Side-chain replacements in a nanobody modelled against a DUF1681 domain

A glutamine stands out at this site on the DUF1681 domain-containing protein from Opisthokonta, lying in a strand and offering both backbone and side chain for hydrogen bonding. None of the nanobodies described here has been made or assayed, and all structures and binding effects are computed.

Target sequence: MGDYENVLLVKPKVFVYRIPTIGTGSSKAADWNLDSPAWTGRMRLVAIGNKLEMRLEDGETCDLYAKCPIDAHPGTAVEAVADSSRYFVIRLQNDNGQQAFVGCGFQERGDAFDFNVTLQVNWENMRIVQKRSKLI

Starting nanobody: EVQLVESGGGLVQAGGSLRLSCAASGFTISNSDSYWYRQAPGKEREWVAAIYIDGSTNYADSVKGRFTISRDNSKNTVYLQMNSLKPEDTAVYYCNVRHYVSELWYNNYWGQGTQVTVSS

Backbone model:
């Protein structure tokens, strides 16, 4: 049986922002240029078997811009931002094998809430499934 | 072909010093942010030090004042000078380089690691 894709959440408009160069530690969305996003498009959060993946797609063509594989939550793929509940730091990958750490913002605060809750609920469910698989 | 080759690890007594090297080939390290990480047995990999494109540096609290990261662009090499070593510094040390190809996107390279063992 191959892994089915289940679309968990769709947001028609999300924003990608450049982050100033930083070491380790928390990032502040106030330091980003929020008036000039590096990219705008739609977001789909997808479950693939026991993994989650955020897909950023052109809003008109649906072409994939980048993906954010989420291998743990909380984790390094999606991190909260110290000064806002509406913004996240995410780790992107493209088909050229390149990576980026970028800011991610949603059009409405409710969208960010939906995203965070969807990650939390589905990560907890995947942990429960993984524990039951190990018992079998 | 891109390579990061760490060297300079070994066994040293507490209070001693080691200098790690990370030699890069296949790309120019001057257009990169460079990092040292370490991983002790049974622990997660942790960040140790960074040197950025502009030459500024940053350190984990546990190593501040003891470790110094530096870069020699003419030799395409990043260094970690480790002084006043403690048994808690025992780990495999990894070089990590983020080589930027545009404003956002980078190639993420890792070395093979070099073992540092500090005896009490």
């Amino acid at each position: 049986m191959g892994d089915y894709e289940n679309v968990l959440l769709v947001k028609p408009k999300v924003f990608v922002y450049r982050i100033p160069t930083i070491g380790t530690g928390s990032s502040k969305a106030a330091d980003w240029n929020l008036d000039s996003p590096a990219w705008t498009g739609r977001m789909r959060l997808v479950a693939i078997g026991n993994k989650l993946e955020m897909r950023l797609e052109d809003g008109e063509t649906c072409d994939l811009y980048a993906k954010c594989p989420i291998d743990a939550h909380p984790g390094t793929a999606v991190e909260a931002v110290a000064d806002s509940s509406r913004y996240f730091v995410i780790r992107l990958q493209n088909d050229n094998g390149q990576q980026a750490f970028v800011g991610c913002g949603f059009q409405e605060r409710g969208d960010a809430f939906d995203f965070n809750v969807t990650l939390q609920v589905n990560w907890e469910n995947m942990r429960i499934v993984q524990k039951r698989s190990k018992l079998i | 072909e891109v390579q990061l080759v760490e060297s300079g690890g070994g066994l040293v007594q507490a209070g001693g010093s080691l200098r790690l090297s990370c030699a890069a080939s296949g790309f120019t390290i001057s257009n990169s942010d460079s990092y040292w990480y370490r991983q002790a047995p049974g622990k997660e990999r942790e960040w140790v030090a960074a040197i950025y494109i502009d030459g500024s540096t940053n350190y984990a609290d546990s190593v501040k004042g003891r470790f110094t990261i530096s870069r020699d662009n003419s030799k395409n090499t990043v260094y970690l000078q480790m002084n006043s070593l403690k048994p808690e510094d025992t780990a495999v040390y990894y070089c990590n380089v983020r080589h930027y190809v545009s404003e956002l996107w980078y190639n993420n390279y890792w070395g093979q690691g070099t073992q540092v063992t500090v005896s009490s």

Numbering is sequential along each chain and follows no antibody scheme. The glutamine is target Gln99. From the binder's CDR3, Tyr106 pairs with its backbone, Asn108 hydrogen-bonds to it, and Trp105 lies across the surrounding strands. Binder Glu103 forms a salt bridge with target Arg18, while binder Tyr52 and Trp47 meet the target loop from Thr21 to Thr24. All replacements are in the binder. Each mutant is built on and compared with the reference, the best design so far.

Mutant Y35I/N107G has a predicted effect that is unfavorable for binding. Tyr35 in CDR1 only grazes target Ile22, and Asn107 in CDR3 only grazes target Gln98. Neither smaller replacement keeps a steady contact, but such marginal losses hardly explain the result.

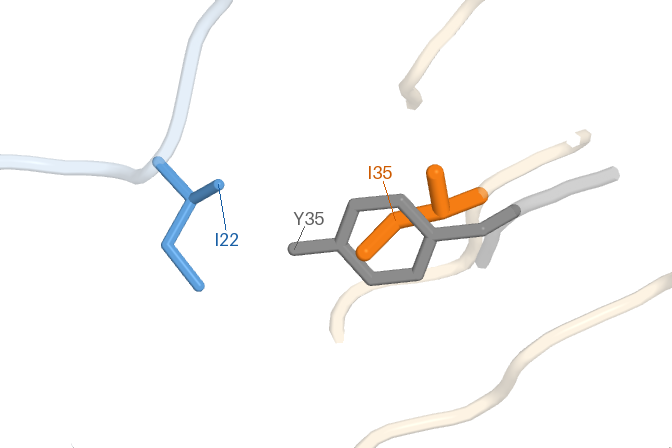
Y35I beside target Ile22, with the old side chain in gray, the new one in orange and target residues in blue. The close-ups each come from a single predicted structure, whose polar contacts are dashed; some don't hold up in repeat predictions, and the text doesn't count them.

Applied to the reference, N58D/Y106R is predicted to disfavor binding strongly. The model cannot place this mutant with confidence. In the reference, Asn58 of CDR2 brushes target Gly23, and Tyr106 packs against target Gln99, Ala100 and Phe101. A flexible, charged arginine may suit that partly nonpolar surface poorly, although the new aspartate could also contribute.

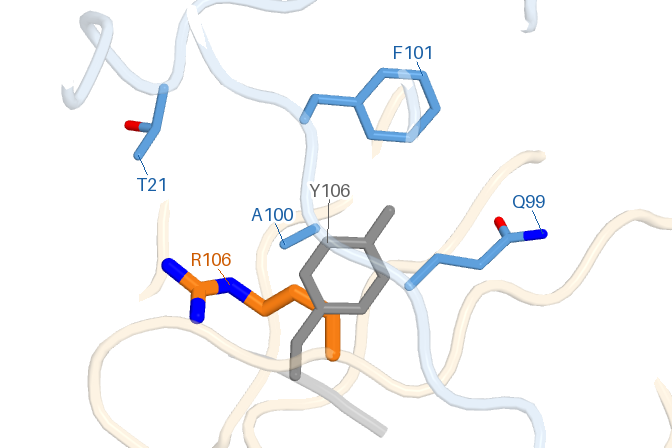
Y106R with target Thr21, Gln99, Ala100 and Phe101.

When introduced into this binder, Y52F/Y106H impairs predicted binding. Tyr52 in CDR2 lies against target Thr21, Ile22 and Gly23 and hydrogen-bonds to the Gly23 backbone, whereas phenylalanine, lacking the hydroxyl, retains only the Ile22 contact. His106 keeps the packing and backbone pairing and adds a hydrogen bond to the target Gln99 backbone. Reduced loop coverage or the more polar ring at 106 could be responsible.

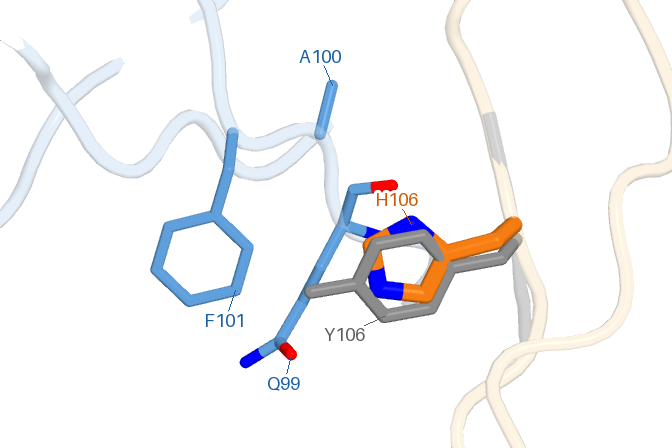
Y106H with target Gln99, Ala100 and Phe101.

Versus the reference, the D33T/R98S mutant is predicted to be the weaker binder. Thr33 in CDR1 loses the aspartate's glancing contact with target Thr21, and Ser98 in CDR3 seems too short to reach target Phe101 as arginine does. Binder Tyr52 also exchanges target Thr21 and Ile22 for Thr24, and binder Asn108 loses its hydrogen bond to target Gln99, suggesting a wider shift in the fit.

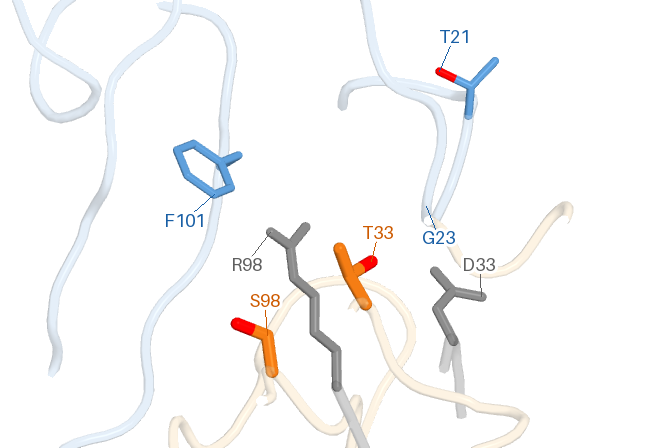
R98S and D33T with target Thr21, Gly23 and Phe101.

With N58R/L104F, the binder's computed affinity falls. Arg58 gains a hydrogen bond to the backbone of target Thr24. In CDR3, Phe104 keeps the leucine's contact with target Arg18 and extends to Ala100 and Val102. Binder Tyr52, however, loses target Thr21. The added contacts may come at a cost in fit, since both replacements are bulkier.

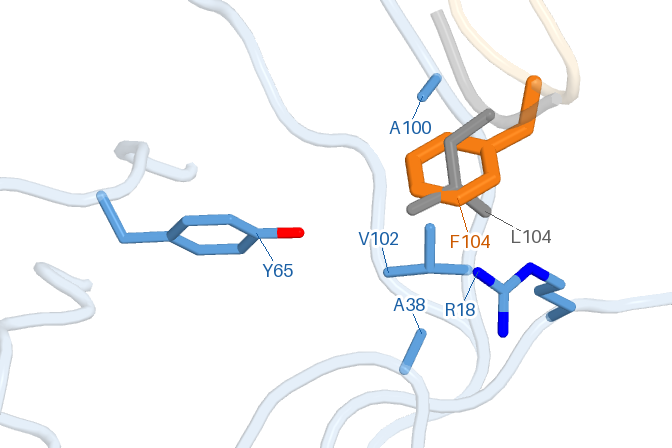
L104F with target Arg18, Ala38, Tyr65, Ala100 and Val102.

For Y52H/W105Y, the prediction is a large setback. No reliable bound structure emerges. Trp105 in the reference spans target Ala66, Leu92 to Asn94 and Gln98 to Ala100, a broad patch that tyrosine's single ring probably cannot cover. The simultaneous change at the loop contact prevents assigning the loss to either position.

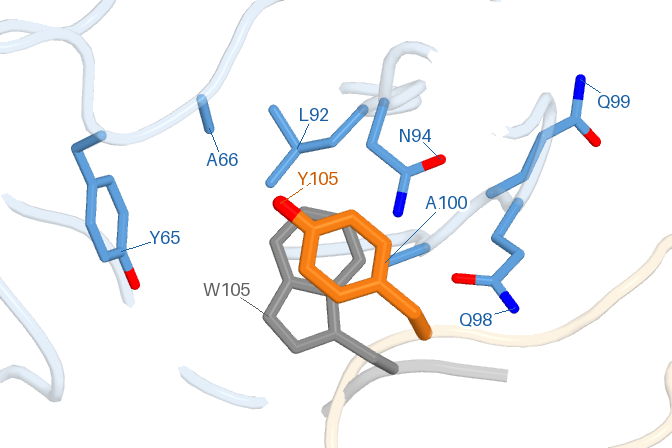
W105Y with target Tyr65, Ala66, Leu92, Asn94, Gln98, Gln99 and Ala100.

The computed effect of Y35F/L104R is highly unfavorable for binding. The mutant's placement on the target is uncertain. Y35F removes a hydroxyl from a residue that scarcely reaches target Ile22, while L104R puts a positive charge where leucine rests on target Arg18. Repulsion between the arginines is a plausible cause.

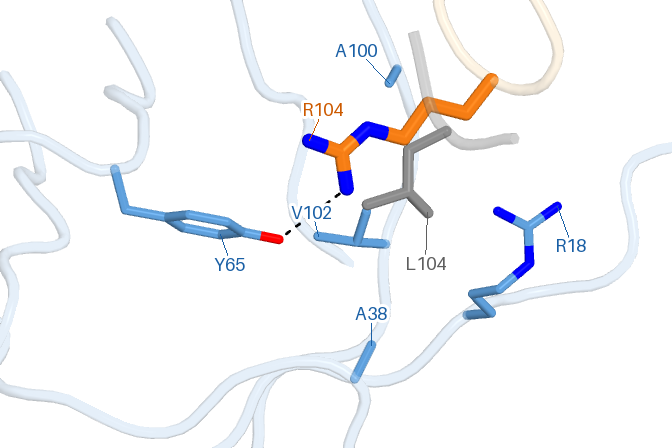
L104R with target Arg18, Ala38, Tyr65, Ala100 and Val102.

Applied to the reference, Y52L/N108L is roughly binding-neutral in the model. Leu52 only skims target Thr21, Ile22 and Thr24 and cannot hydrogen-bond through its side chain to Gly23. Leu108 packs against target Gln99 in place of the asparagine's hydrogen bond. Either these bonds contribute little or the replacements offset each other. The reference is retained.

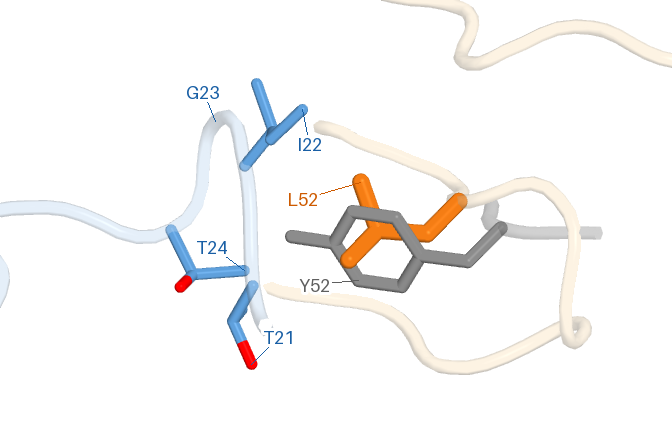
Y52L with target Thr21, Ile22, Gly23 and Thr24.

Introducing L104F/W105L is expected to impair binding severely. The calculation yields no trustworthy complex. Phe104, beside target Arg18, still allowed a bound structure when paired with N58R, so suspicion falls mainly on Leu105, which lacks the flat expanse that tryptophan lays over the strands.

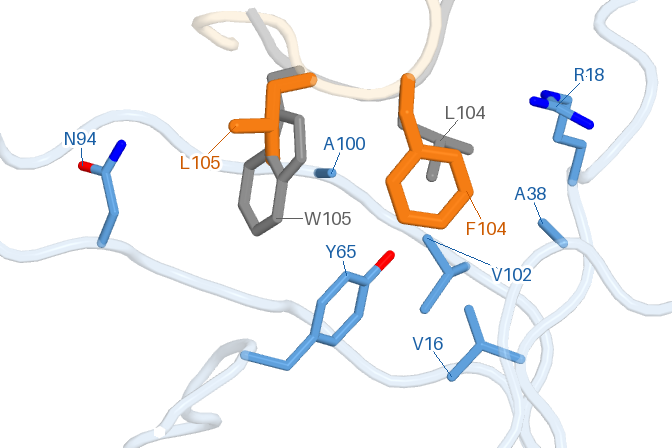
W105L and L104F with target Val16, Arg18, Ala38, Tyr65, Asn94, Ala100 and Val102.

Versus the reference, the D33N/Y52W mutant is predicted to be the stronger binder. Asn33 hydrogen-bonds to the backbone of target Thr21, which aspartate only grazes; an amide can donate such a bond where a carboxylate cannot. Trp52 gives up the tyrosine's Gly23 hydrogen bond and Thr21 contact but covers target Ile22, Gly23 and Thr24. Around them, binder Asp54 now packs on target Ile22, binder Tyr100 meets target Thr21, and binder Asn58 hydrogen-bonds to target Thr24. The pair appears to seat the loop more fully, and both replacements enter the reference.

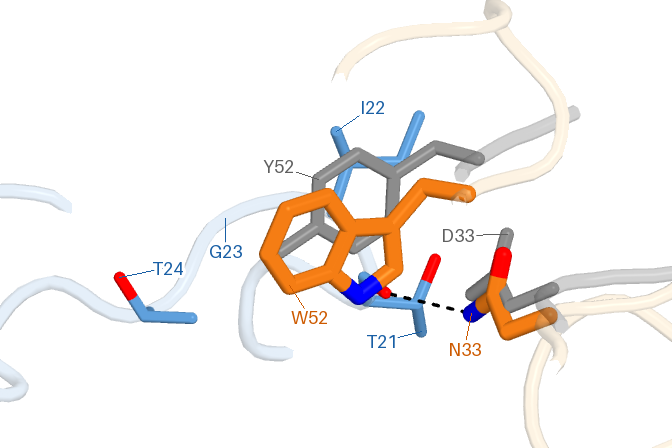
Y52W and D33N with target Thr21, Ile22, Gly23 and Thr24.

When the binder is modified by Y100W/N108Y, its predicted affinity falls sharply. Trp100 in CDR3 still touches target Thr21, but Tyr108 loses the asparagine's hydrogen bond and packing with target Gln99. Binder Asn33, Trp47 and Asp54 also lose their contacts with target Thr21, Thr24 and Ile22, respectively. The larger rings may push the binder out of register with the loop.

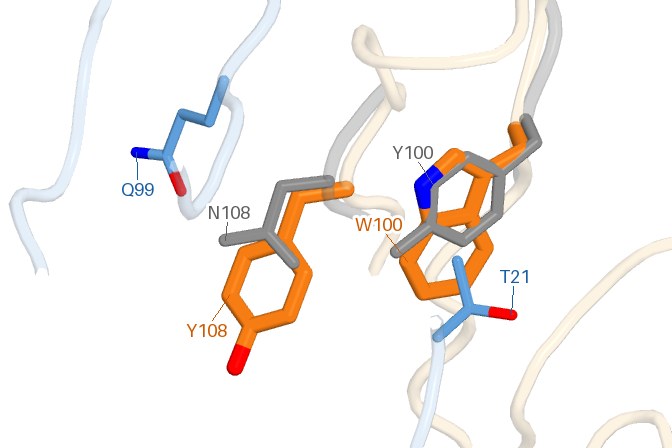
Y100W and N108Y with target Thr21 and Gln99.

In summary, N33S/R98K is a predicted setback. The shorter Ser33 does not maintain the hydrogen bond to the target Thr21 backbone, and Lys98 loses arginine's now faint contact with target Phe101. The loop contacts of binder Asp54, Asn58 and Tyr100, which arrived with D33N/Y52W, disappear although Trp52 remains. This suggests that Asn33 helps organize them, but R98K may share the responsibility.

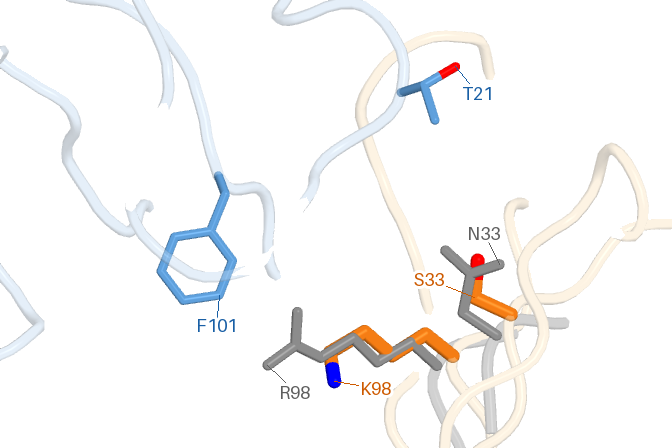
R98K and N33S with target Thr21 and Phe101.

Mutant L104M/Y106F has a computed effect that is favorable for binding. Met104 packs against target Arg18 and Val102, as leucine does in the reference. Phe106 preserves the backbone pairing with target Gln99 and the packing on Gln99 and Ala100, and it reaches target Phe101, which tyrosine in this reference does not. A ring without a hydroxyl may sit better there, and flexible methionine may adapt better to its neighbors. Both replacements are carried forward.

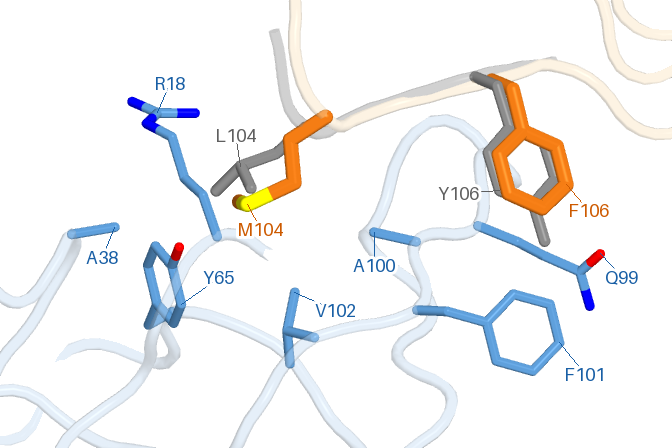
Y106F and L104M with target Arg18, Ala38, Tyr65, Gln99, Ala100, Phe101 and Val102.

Applied to the reference, W52Y/F106Y is expected to disfavor binding strongly. Tyr52 recovers its hydrogen bond to the target Gly23 backbone but loses tryptophan's contact with Thr24. Tyr106 keeps phenylalanine's contacts and adds a hydrogen bond to target Gln99. The contacts explain little of so large a drop, though the new bonds may not repay the cost of removing water from the hydroxyls.

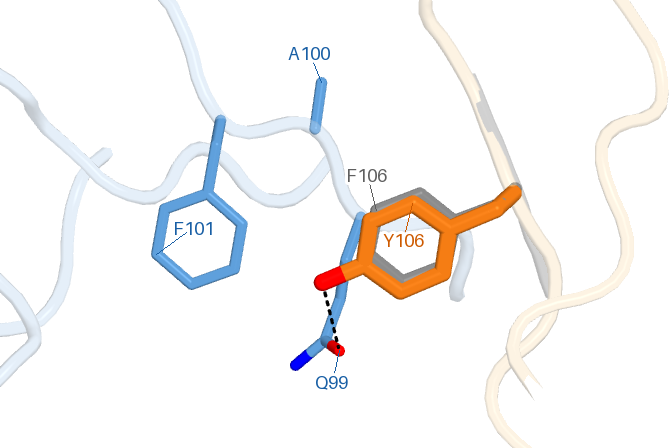
F106Y with target Gln99, Ala100 and Phe101.

When introduced into this binder, D54E/W105P greatly impairs modelled binding. No dependable binding arrangement is found. D54E lengthens a CDR2 side chain that rests on target Ile22. W105P is probably the more disruptive, since it removes the indole from the target strands and constrains the backbone just before the pairing with target Gln99.

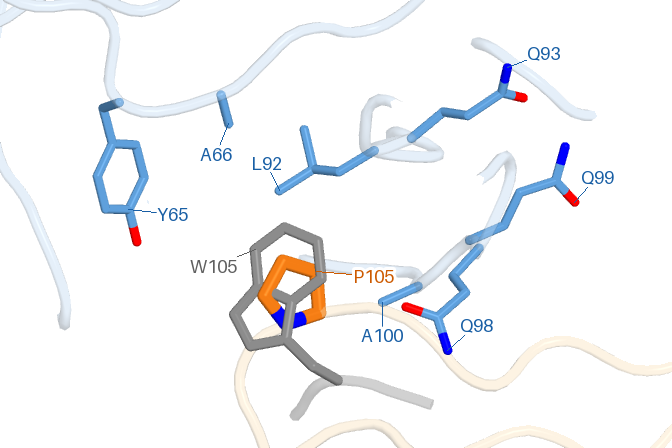
W105P with target Tyr65, Ala66, Leu92, Gln93, Gln98, Gln99 and Ala100.

Versus the reference, the W105F/F106Y mutant is predicted to be much the weaker binder. Phe105 retains target Leu92, Asn94 and Gln98 to Ala100 but no longer reaches Ala66 or Gln93, while Tyr106 keeps the same contacts as phenylalanine. Incomplete coverage of the patch is a likely reason, although F106Y also features in the W52Y/F106Y decline and may contribute.

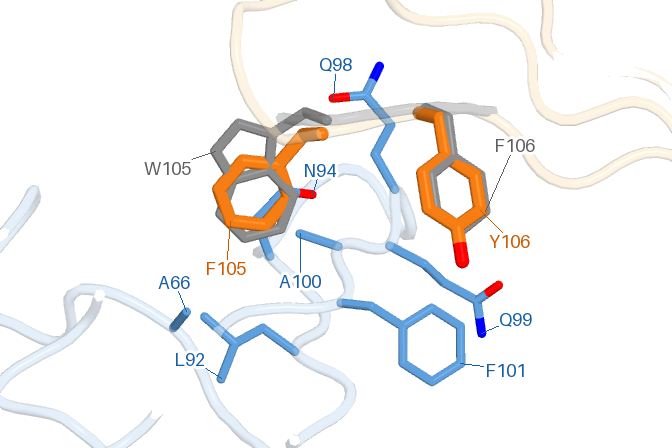
W105F and F106Y with target Ala66, Leu92, Asn94, Gln98, Gln99, Ala100 and Phe101.

With F106L/N107R, computed affinity for the target falls steeply. Leu106 keeps the backbone pairing and touches target Gln99 and Phe101 but loses Ala100. Arg107 packs on target Gln98, which asparagine only brushes, and hydrogen-bonds to the target Asn96 backbone. Meanwhile binder Met104 trades target Val102 for Ala100, and binder Trp105 loses target Ala66. The peripheral gains apparently do not compensate for disturbed central packing.

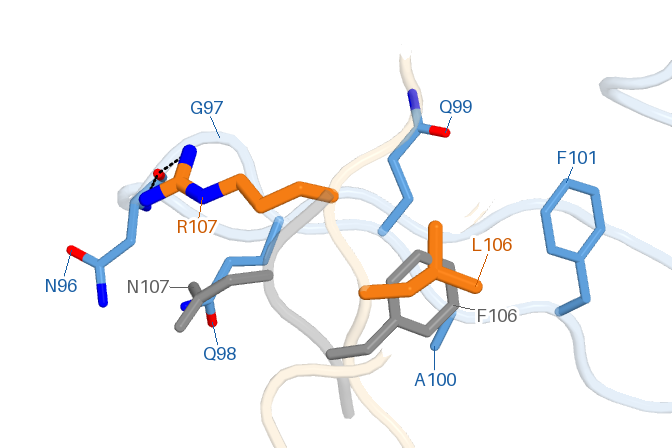
F106L and N107R with target Asn96, Gly97, Gln98, Gln99, Ala100 and Phe101.

For M104W/F106N, the model indicates a major setback. It gives no well-defined complex. Tryptophan may crowd the space methionine occupies beside target Arg18 and Val102, and a small, polar asparagine is a poor substitute for the ring lying on target Gln99, Ala100 and Phe101.

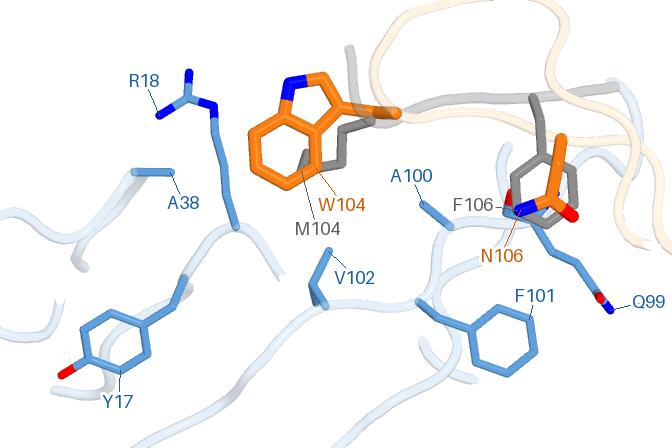
M104W and F106N with target Tyr17, Arg18, Ala38, Gln99, Ala100, Phe101 and Val102.

The best design overall carries D33N, Y52W, L104M and Y106F. It is predicted to bind far better than the starting nanobody, with moderate confidence in the modelled interface.

Final nanobody: EVQLVESGGGLVQAGGSLRLSCAASGFTISNSNSYWYRQAPGKEREWVAAIWIDGSTNYADSVKGRFTISRDNSKNTVYLQMNSLKPEDTAVYYCNVRHYVSEMWFNNYWGQGTQVTVSS

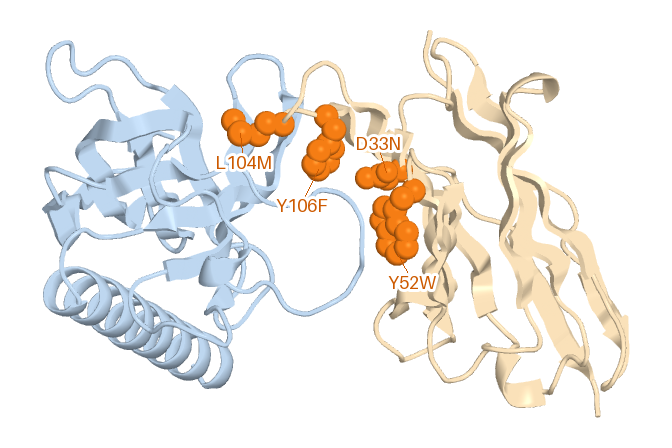
The whole final complex, with the target in pale blue, the binder in pale orange and side chains that differ from the start as orange spheres.

The predictions favor a binder that covers the target's strands with CDR3 while enclosing its Thr21 to Thr24 loop. Because the replacements come in pairs, each positional preference is an inference. On the strands, binder position 105 favors tryptophan, whose broad ring spans target Ala66, Leu92 to Asn94 and Gln98 to Ala100. Position 106 favors phenylalanine, lying on target Ala100 and Phe101 while its backbone pairs with Gln99. Position 104 suits a flexible, nonpolar methionine against target Arg18 and Val102, next to the salt bridge from binder Glu103, which is never varied. Binder Arg98 and Asn108 flank this region, and leucine appears tolerable at 108.

At the loop, the predictions favor an amide at binder position 33 for the target Thr21 backbone and tryptophan at 52 over target Ile22 to Thr24, supported by binder Trp47, Asp54, Asn58 and Tyr100. They argue against smaller residues at 105, polar or non-aromatic residues at 106, positive charge or large rings at 104, and added bulk at 100 and 108 together. An extra hydrogen bond is not by itself a reason to expect tighter binding, since several mutants gain one and still fall behind.